# Reading a nanobody interface, one mutation at a time

Target, an archaeal Lrp/AsnC family transcriptional regulator: MYEAYLQRREAGSTAIGFVLIGTHPTKEKEVYHALLAIKEVVELYPLFGEYDLIAKVEASDYDTIGEIVVSKIRAIEGVRATKTLARMAF

Starting binder, a nanobody (VHH) of 118 residues: EVQLVESGGGLVQPGGSLTLSCAASGFTISTYDLAWYRQAPGKKRELVAGVFPDGDTAYMDSVKGRFTISRDNAKNSVYLQMNSLRAEDTAVYYCAAIRNGPRRLQYWGQGTLVTVSS

Structure prediction before any mutation:
Amino acid sequence: MYEAYLQRREAGSTAIGFVLIGTHPTKEKEVYHALLAIKEVVELYPLFGEYDLIAKVEASDYDTIGEIVVSKIRAIEGVRATKTLARMAF
Amino acid sequence: EVQLVESGGGLVQPGGSLTLSCAASGFTISTYDLAWYRQAPGKKRELVAGVFPDGDTAYMDSVKGRFTISRDNAKNSVYLQMNSLRAEDTAVYYCAAIRNGPRRLQYWGQGTLVTVSS
């Protein structure tokens, strides 16, 4: 049990963020396909409502999630806005 | 074994045309998002064009009107028709098939080089 816990912490990513993504009008599909190429984006869904897409991002820590959002997600032509919701650990 | 194999790259003059092909084996493409990406030296890989399972398409702005992506589920293939080629289109072009969902699957080809030069 304790040893398995330590191995999981050492081997795997432990941070999960849900990134809400707003796109410019008519750019939803291009942004969708661009996001699919980001390996840290492990789930991606188009939405109805205020935001156009939600991405589940997995990384080693929340600083890395922030770097992915800024350098990879926001860099996509057609991304208007993002909001990151970090997963709670319960 | 699952494979995506690109072909059709080469050297072409500015204003010329090329057709890239990508043949899938080991799986059927019908439920996958298909896309072409490209990477020029020293640059990040970028989307060129994508096609949904229902045939709807998406293009980066710089290629709209010049490039056409298509899928042929019966031949298990995806194509990129490139017209009016420019020097800035020079890159390695990658075909990808991505099945989005809780357990996302993705397959990538090894790439085909397109060089646009006079």
């Amino acid at each position: 049990m304790y040893e398995a816990y330590l191995q999981r912490r050492e081997a795997g990513s432990t941070a999960i963020g849900f990134v809400l993504i707003g796109t410019h009008p008519t750019k939803e599909k291009e942004v969708y396909h661009a996001l699919l190429a980001i390996k840290e984006v492990v789930e991606l869904y188009p939405l109805f409502g205020e935001y156009d897409l939600i991405a589940k991002v997995e990384a080693s820590d929340y600083d890395t999630i922030g770097e992915i959002v800024v350098s990879k997600i926001r860099a996509i032509e057609g991304v208007r806005a993002t909001k990151t919701l970090a997963r709670m650990a319960f | 074994e699952v494979q995506l194999v690109e072909s059709g790259g080469g050297l072409v003059q500015p204003g010329g045309s090329l057709t890239l092909s990508c043949a899938a084996s080991g799986f059927t493409i019908s439920t996958y998002d298909l896309a072409w990406y490209r990477q020029a030296p020293g640059k990040k890989r970028e989307l060129v064009a994508g096609v949904f399972p229902d045939g709807d398409t998406a293009y980066m702005d710089s290629v709209k009107g010049r490039f056409t992506i298509s899928r042929d589920n019966a031949k298990n293939s995806v194509y990129l028709q490139m017209n009016s080629l420019r020097a800035e289109d020079t890159a390695v072009y990658y075909c990808a098939a991505i099945r989005n969902g809780p357990r996302r699957l993705q397959y990538w080809g090894q790439g085909t080089l397109v060089t646009v030069s006079s």

The site on the target runs along a helix from K27 to A37, through a loop containing I38 and K39, and into a strand carrying V42, E43 and L44. The binder meets it with all three CDR loops and part of its framework. Residues are numbered sequentially along each chain, with no antibody numbering scheme.

All structures and binding effects described here are computed, and none is measured. Each variant is made from the parent sequence, meaning the best design so far, and is compared with it.

## 1. V51->I

Q: Binder V51, in CDR2, only grazes target H33. Is V51->I tolerated without loss of predicted affinity?

A: No, predicted affinity drops, and V51 stays. The variant cannot be placed on the target with confidence. The extra carbon may disturb packing within the binder, but so faint a contact does not explain the loss.

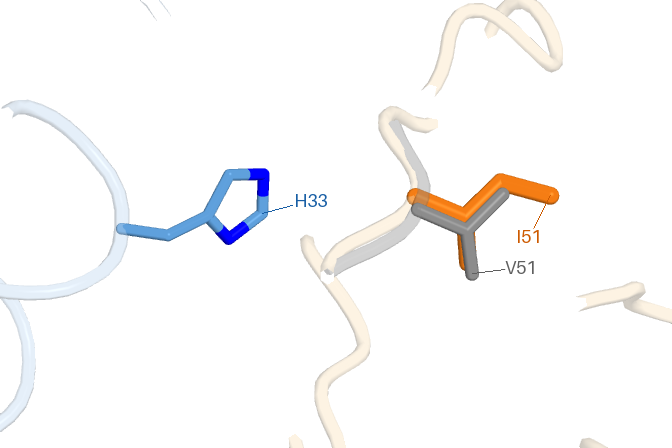
V51->I beside target H33, with the old side chain in gray, the new one in orange and the target in blue. In every panel, a dashed line is a polar contact in that particular model; the text goes by what most predictions agree on, which may be fewer bonds.

## 2. Q106->E

Q: Binder Q106, in CDR3, makes marginal contact with target L36. How does the Q106->E variant compare with the parent sequence?

A: It probably underperforms by a wide margin, so Q106 is kept. No reliable binding arrangement emerges. Glutamate has nearly the shape of glutamine, which points to the new negative charge as the cause, although the contacts do not show why.

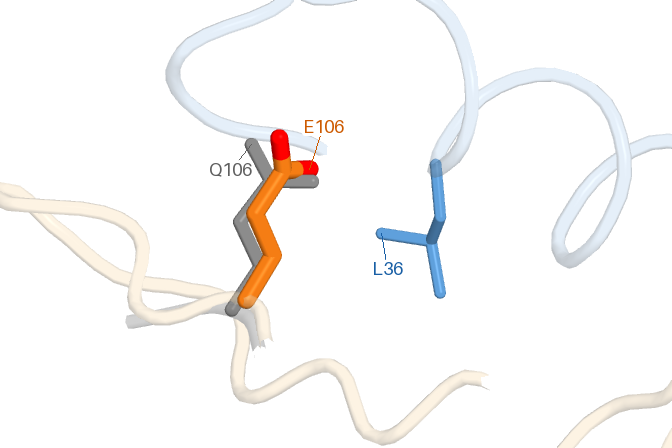
Q106->E shown with target L36.

## 3. N100->R

Q: Binder N100, in CDR3, rests against target L36 and L44 and hydrogen-bonds to target Y32 and the L44 backbone. How does N100->R look for binding?

A: Very poor: predicted binding deteriorates sharply, and N100 stays. The binder's position on the target becomes uncertain. A long, charged side chain is probably hard to accommodate beside the target's leucines.

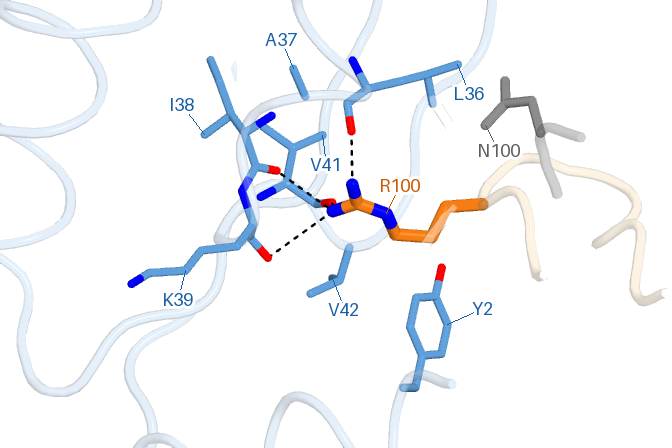
N100->R among target residues including L36, I38, V41 and V42.

## 4. Y59->R

Q: Binder Y59, in CDR2, just brushes target E30. Does Y59->R do anything to binding at all?

A: Yes, it strengthens predicted binding, and this variant becomes the parent sequence. R59 still only brushes E30. Elsewhere, binder R104 gains contact with target V41, while binder K64 loses both its salt bridge to target E30 and its unfavourable closeness to target K27. A plausible reason for the gain is longer-range attraction between the new positive charge and E30.

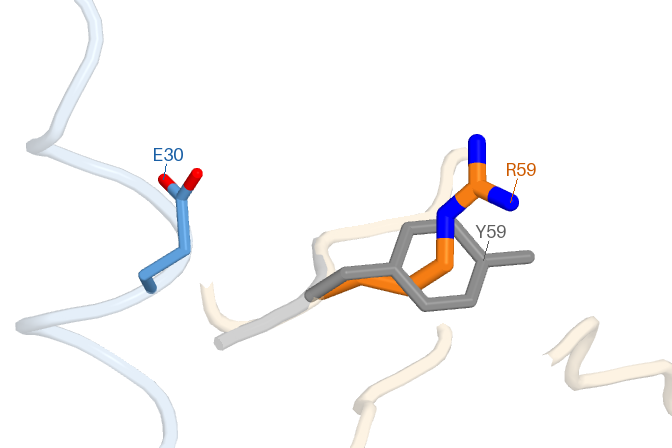
Y59->R next to target E30.

## 5. D56->S

Q: Binder D56, in CDR2, lies against target K29 and forms a salt bridge with it. What's the verdict on D56->S?

A: Unfavourable, with weaker predicted binding, so D56 remains. Serine hydrogen-bonds to K29, but a neutral hydroxyl is probably a poorer partner for lysine than a carboxylate is. Binder R104 also loses its hydrogen bond to the target I38 backbone and its packing against V41, and binder K64 again sits near the like charge of target K27.

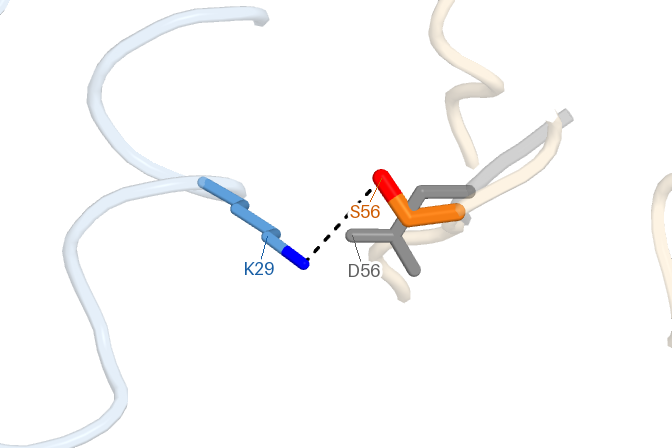
D56->S alongside target K29.

## 6. N100->D

Q: Binder N100 still contacts target L36 and L44, with hydrogen bonds to Y32 and the L44 backbone. Is the N100->D variant an improvement over the parent sequence?

A: No, it is predicted to be a large step backward, and it is dropped. The modelled complex is too uncertain to read contacts from. Aspartate keeps asparagine's size but gives up its side-chain hydrogen-bond donor. It would also put a charge beside the target's leucines and near its acidic E43, which is likely to be costly.

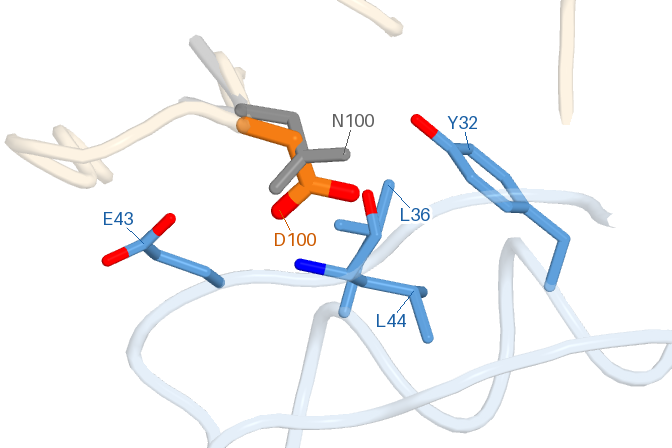
N100->D, with the variant laid onto the earlier design's pose, near target Y32, L36, E43 and L44.

## 7. R59->D

Q: Binder R59 sits at the fringe of the interface, in light contact with target E30. Is R59->D tolerated without loss of predicted affinity?

A: No, computed affinity falls, and R59 is retained. D59 places a negative charge close to that of E30. The order at this position, arginine above tyrosine above aspartate, fits a simple electrostatic reading in which even a peripheral residue responds to the target's charge.

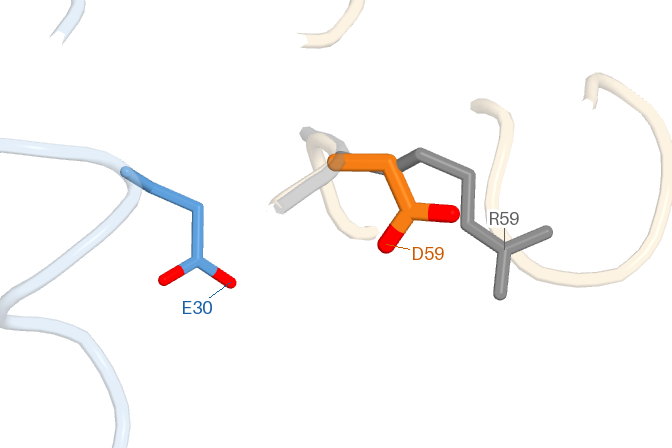
R59->D close to target E30.

## 8. G50->H

Q: Binder G50, in CDR2, has no side chain and scarcely meets target H33. How does the G50->H variant measure up against the parent sequence?

A: It probably falls far short, so G50 stays. No dependable docked arrangement is found. The likely difficulty is space: glycine may leave room for target H33 to approach, and a histidine ring would crowd it.

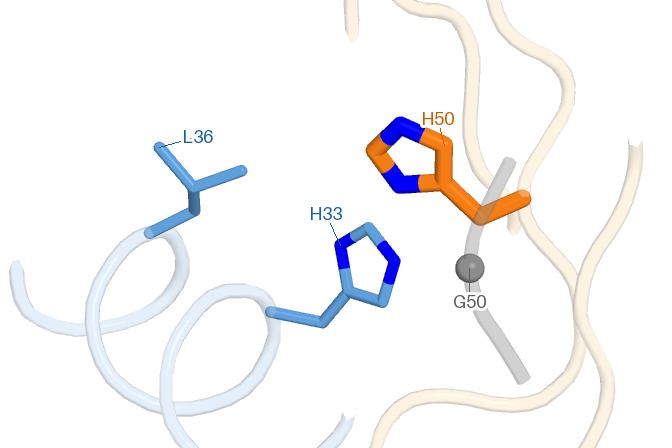
G50->H with target H33 and L36.

## 9. A58->S

Q: Binder A58, in CDR2, sits against target K29 and E30. How does A58->S look for binding?

A: Very promising: predicted binding improves greatly, and S58 joins R59 in the parent sequence. Serine keeps alanine's contacts and adds a hydrogen bond to target H33. Binder D33 now also touches and hydrogen-bonds to that histidine, though binder R104 loses its packing against target V41. The small added hydroxyl appears to organise a polar network around H33.

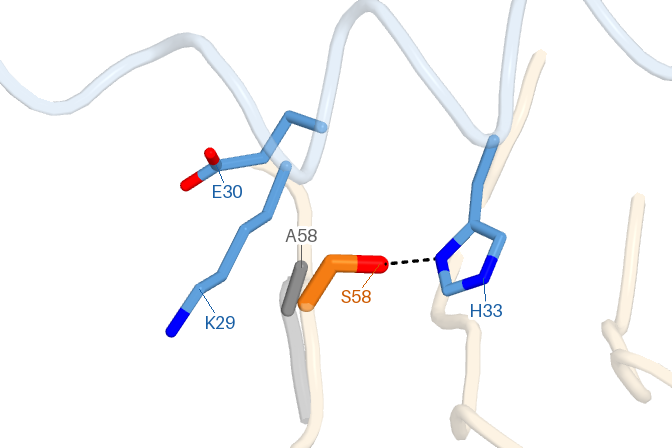
A58->S beside target K29, E30 and H33.

## 10. N100->K

Q: Binder N100 hydrogen-bonds to target Y32 and the L44 backbone while touching L36 and L44. Does N100->K do anything to binding at all?

A: Yes, it weakens predicted binding, and the parent sequence is unchanged. Lysine leans on Y32, but the hydrogen bonds and leucine contacts are gone. Taken with arginine and aspartate, this suggests that the patch disfavours a charge of either sign.

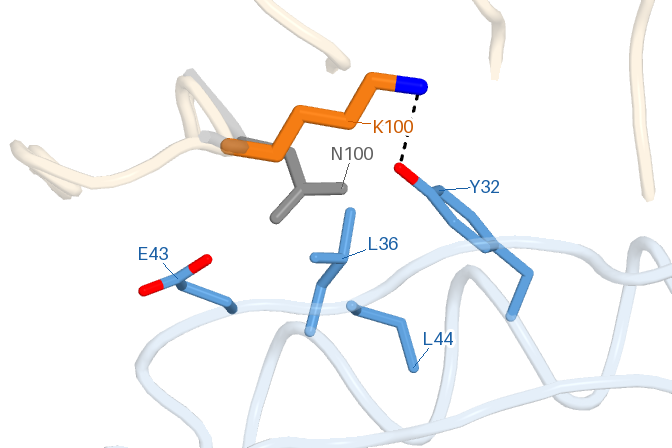
N100->K shown with target Y32, L36, E43 and L44.

## 11. Q106->S

Q: Binder Q106 now skims target L36 and K39. What's the verdict on Q106->S?

A: Neutral. Predicted binding is about the same, and the parent sequence keeps Q106. Serine makes no lasting contact with the target, so glutamine's light contacts probably contribute little. The earlier loss with glutamate therefore seems to come from adding the acid more than from removing the amide.

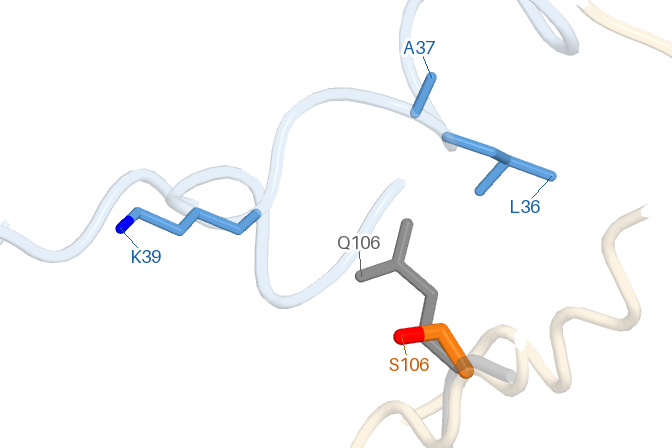
Q106->S near target L36, A37 and K39.

## 12. D33->M

Q: Binder D33, in CDR1, hydrogen-bonds to target H33 and lies against both it and target L36. Is the D33->M variant an improvement over the parent sequence?

A: No, it is a major step backward in predicted binding, and D33 stays. The variant has no trustworthy placement on the target. Methionine is longer and cannot stand in for the carboxylate, so it probably breaks the polar network around target H33 and may crowd it too.

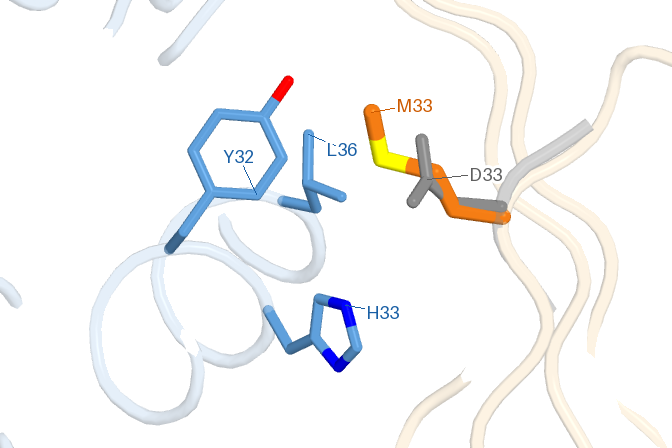
D33->M in the binder, with target Y32, H33 and L36.

## 13. F52->H

Q: Binder F52, in CDR2, nestles against target K29, Y32 and H33. Is F52->H tolerated without loss of predicted affinity?

A: No, predicted affinity falls steeply, and F52 is kept. Histidine retains only a glancing contact with target H33. An aromatic ring alone seems insufficient here, as the smaller, more polar imidazole fails to reproduce phenylalanine's fit against the helix.

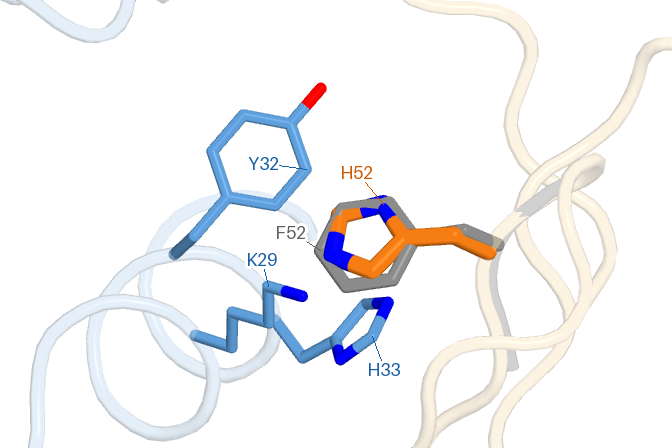
F52->H next to target K29, Y32 and H33.

## 14. N100->L

Q: Binder N100 combines contact with target L36 and L44 with hydrogen bonds to Y32 and the L44 backbone. How does the N100->L variant compare with the parent sequence?

A: It probably outperforms it, and L100 is carried forward with S58 and R59. Leucine gives up the hydrogen bonds but fits against target L36, V41, V42, E43 and L44, and binder R104 gains contact with target K39. The patch seems to reward nonpolar burial. Asparagine's hydrogen bonds may have offered little net benefit, since an amide must shed water to make them.

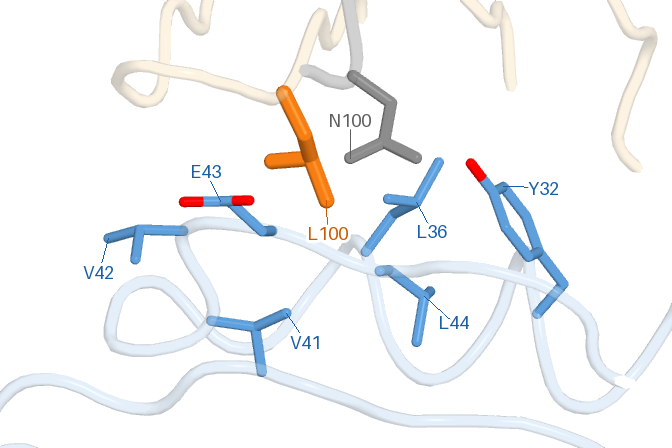
N100->L among target Y32, L36, V41, V42, E43 and L44.

## 15. Q106->Y

Q: In this parent sequence, binder Q106 only just reaches target K39. How does Q106->Y look for binding?

A: Poor; modelled binding deteriorates, and Q106 stays. Tyrosine does press against K39, and binder R104 gains a hydrogen bond to the K39 backbone while losing contact with target V42. The bulky ring may shift CDR3 unfavourably, but the contacts give no clear explanation. Added contact need not mean a better design.

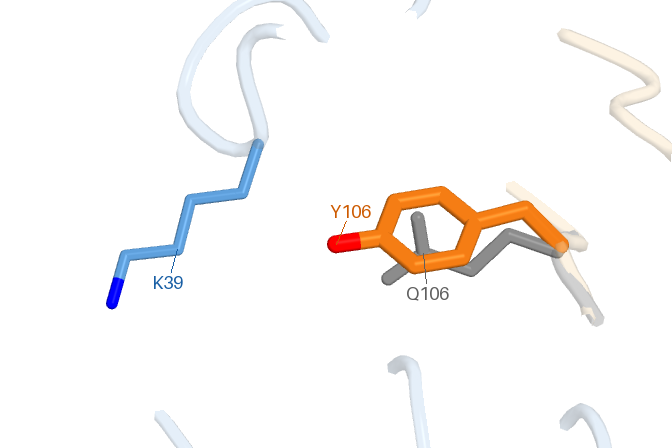
Q106->Y beside target K39, with the old binder laid onto the new pose.

## 16. R104->K

Q: Binder R104, in CDR3, hydrogen-bonds to the backbone of target L36, I38 and V41 and rests on K39 and V42. Does R104->K do anything to binding at all?

A: Not really, it is predicted to be neutral, and R104 remains. Lysine keeps the same backbone hydrogen bonds without the packing against K39 and V42. What seems to matter is a positively charged donor that reaches the target's backbone carbonyls, and either residue supplies one.

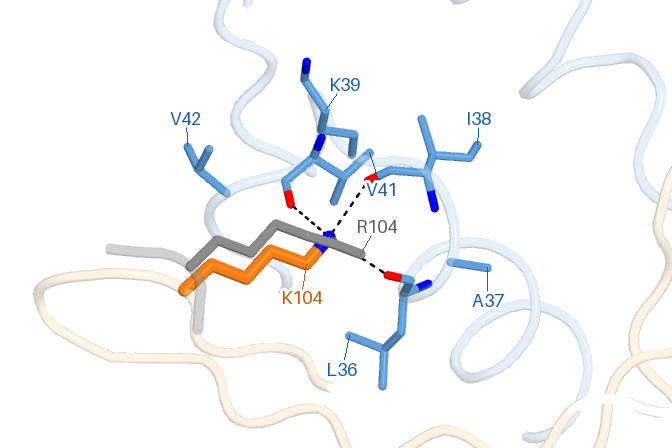
R104->K with target L36, A37, I38, K39, V41 and V42.

## 17. F52->S

Q: The ring of binder F52 still lies across target K29, Y32 and H33. What's the verdict on F52->S?

A: Unfavourable, with weaker computed binding, so F52 stays. Serine hydrogen-bonds to K29 and H33, but the ring's packing disappears, as does that of binder D33 against target H33. The new bonds may partly compensate, which could explain why serine costs less than histidine does in an earlier parent sequence. Neither polar residue matches phenylalanine.

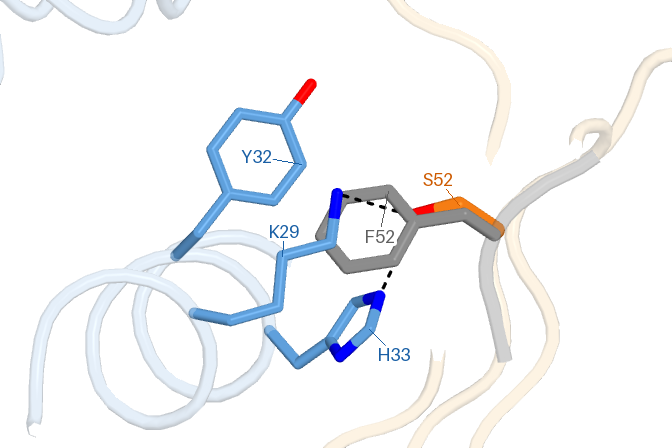
F52->S alongside target K29, Y32 and H33.

## 18. G50->S

Q: Binder G50 remains in faint contact with target H33. Is the G50->S variant an improvement over the parent sequence?

A: No, the prediction is a long step backward, and glycine is retained. How this variant would sit on the target is unclear. Since small serine fares badly just as bulky histidine does, the position may have no room for a side chain, or may need a backbone shape that glycine adopts most easily.

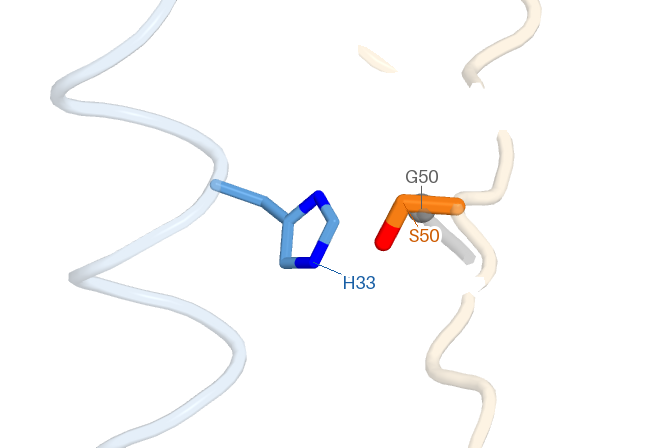
G50->S near target H33.

## 19. L100->Y

Q: Binder L100 is in contact with target L36, V41, V42, E43 and L44. Is L100->Y tolerated without loss of predicted affinity?

A: No, affinity is expected to fall, and L100 stays. Tyrosine touches the same residues and adds a hydrogen bond to the V41 backbone. However, binder R104 loses its hydrogen bond to the target I38 backbone and its contact with V42. The larger ring probably fits at the expense of R104, which works the same stretch of the target.

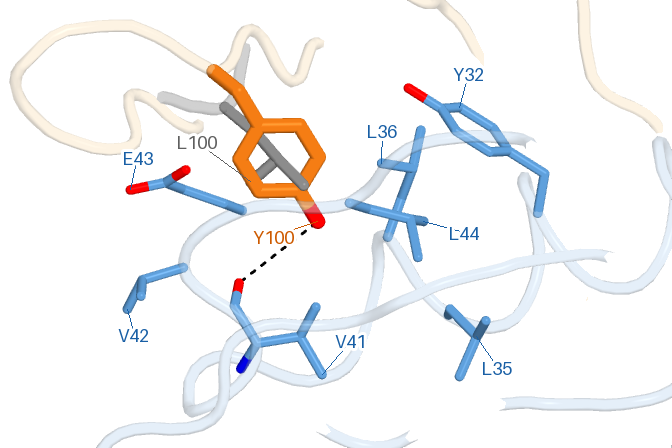
L100->Y among target residues including Y32, L36, V41, V42 and L44.

## The best design

The highest-ranked sequence: EVQLVESGGGLVQPGGSLTLSCAASGFTISTYDLAWYRQAPGKKRELVAGVFPDGDTSRMDSVKGRFTISRDNAKNSVYLQMNSLRAEDTAVYYCAAIRLGPRRLQYWGQGTLVTVSS

It carries A58->S, Y59->R and N100->L, and its predicted binding is far better than that of the starting binder. Its interface is modelled with confidence.

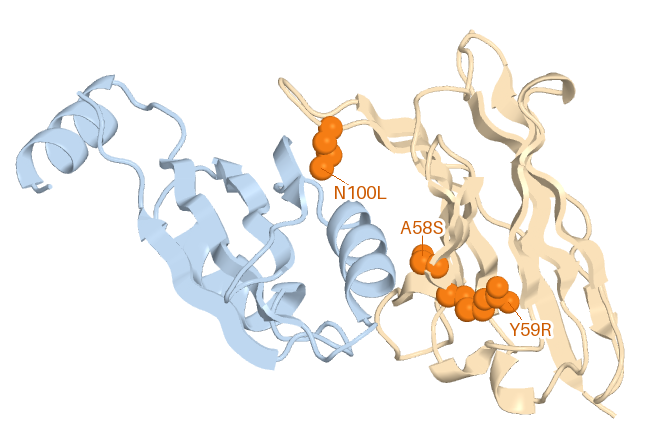
The whole final complex, with the target in pale blue, the binder in pale orange and the side chains that differ from the start as orange spheres.

## What this target wants from a binder

Around target H33, the predictions favour a close fit with small polar partners. Binder D33 and S58 hydrogen-bond to the histidine, F52 lays a nonpolar ring against it and its neighbours, and G50 appears to leave it room. Methionine at 33, histidine or serine at 52, and both side chains tried at 50 are disfavoured. Neighbouring position 51 does better with valine than isoleucine.

At the charged end of the target helix, they favour complementary charges: an acid at binder position 56 for target K29, and a base at 59 near target E30. Binder D61 also pairs with target K27, while framework residues Y37, L47 and W108 lie along the helix, though no variant tests these contacts.

Toward the target's loop and strand, they favour a medium-sized nonpolar side chain at binder position 100, with leucine the best tried, and arginine or lysine at 104 to reach the target backbone. Position 106 accepts glutamine or serine, both neutral and polar. In CDR3, the predictions argue against a charge or a bulky ring at 100, and against glutamate or tyrosine at 106.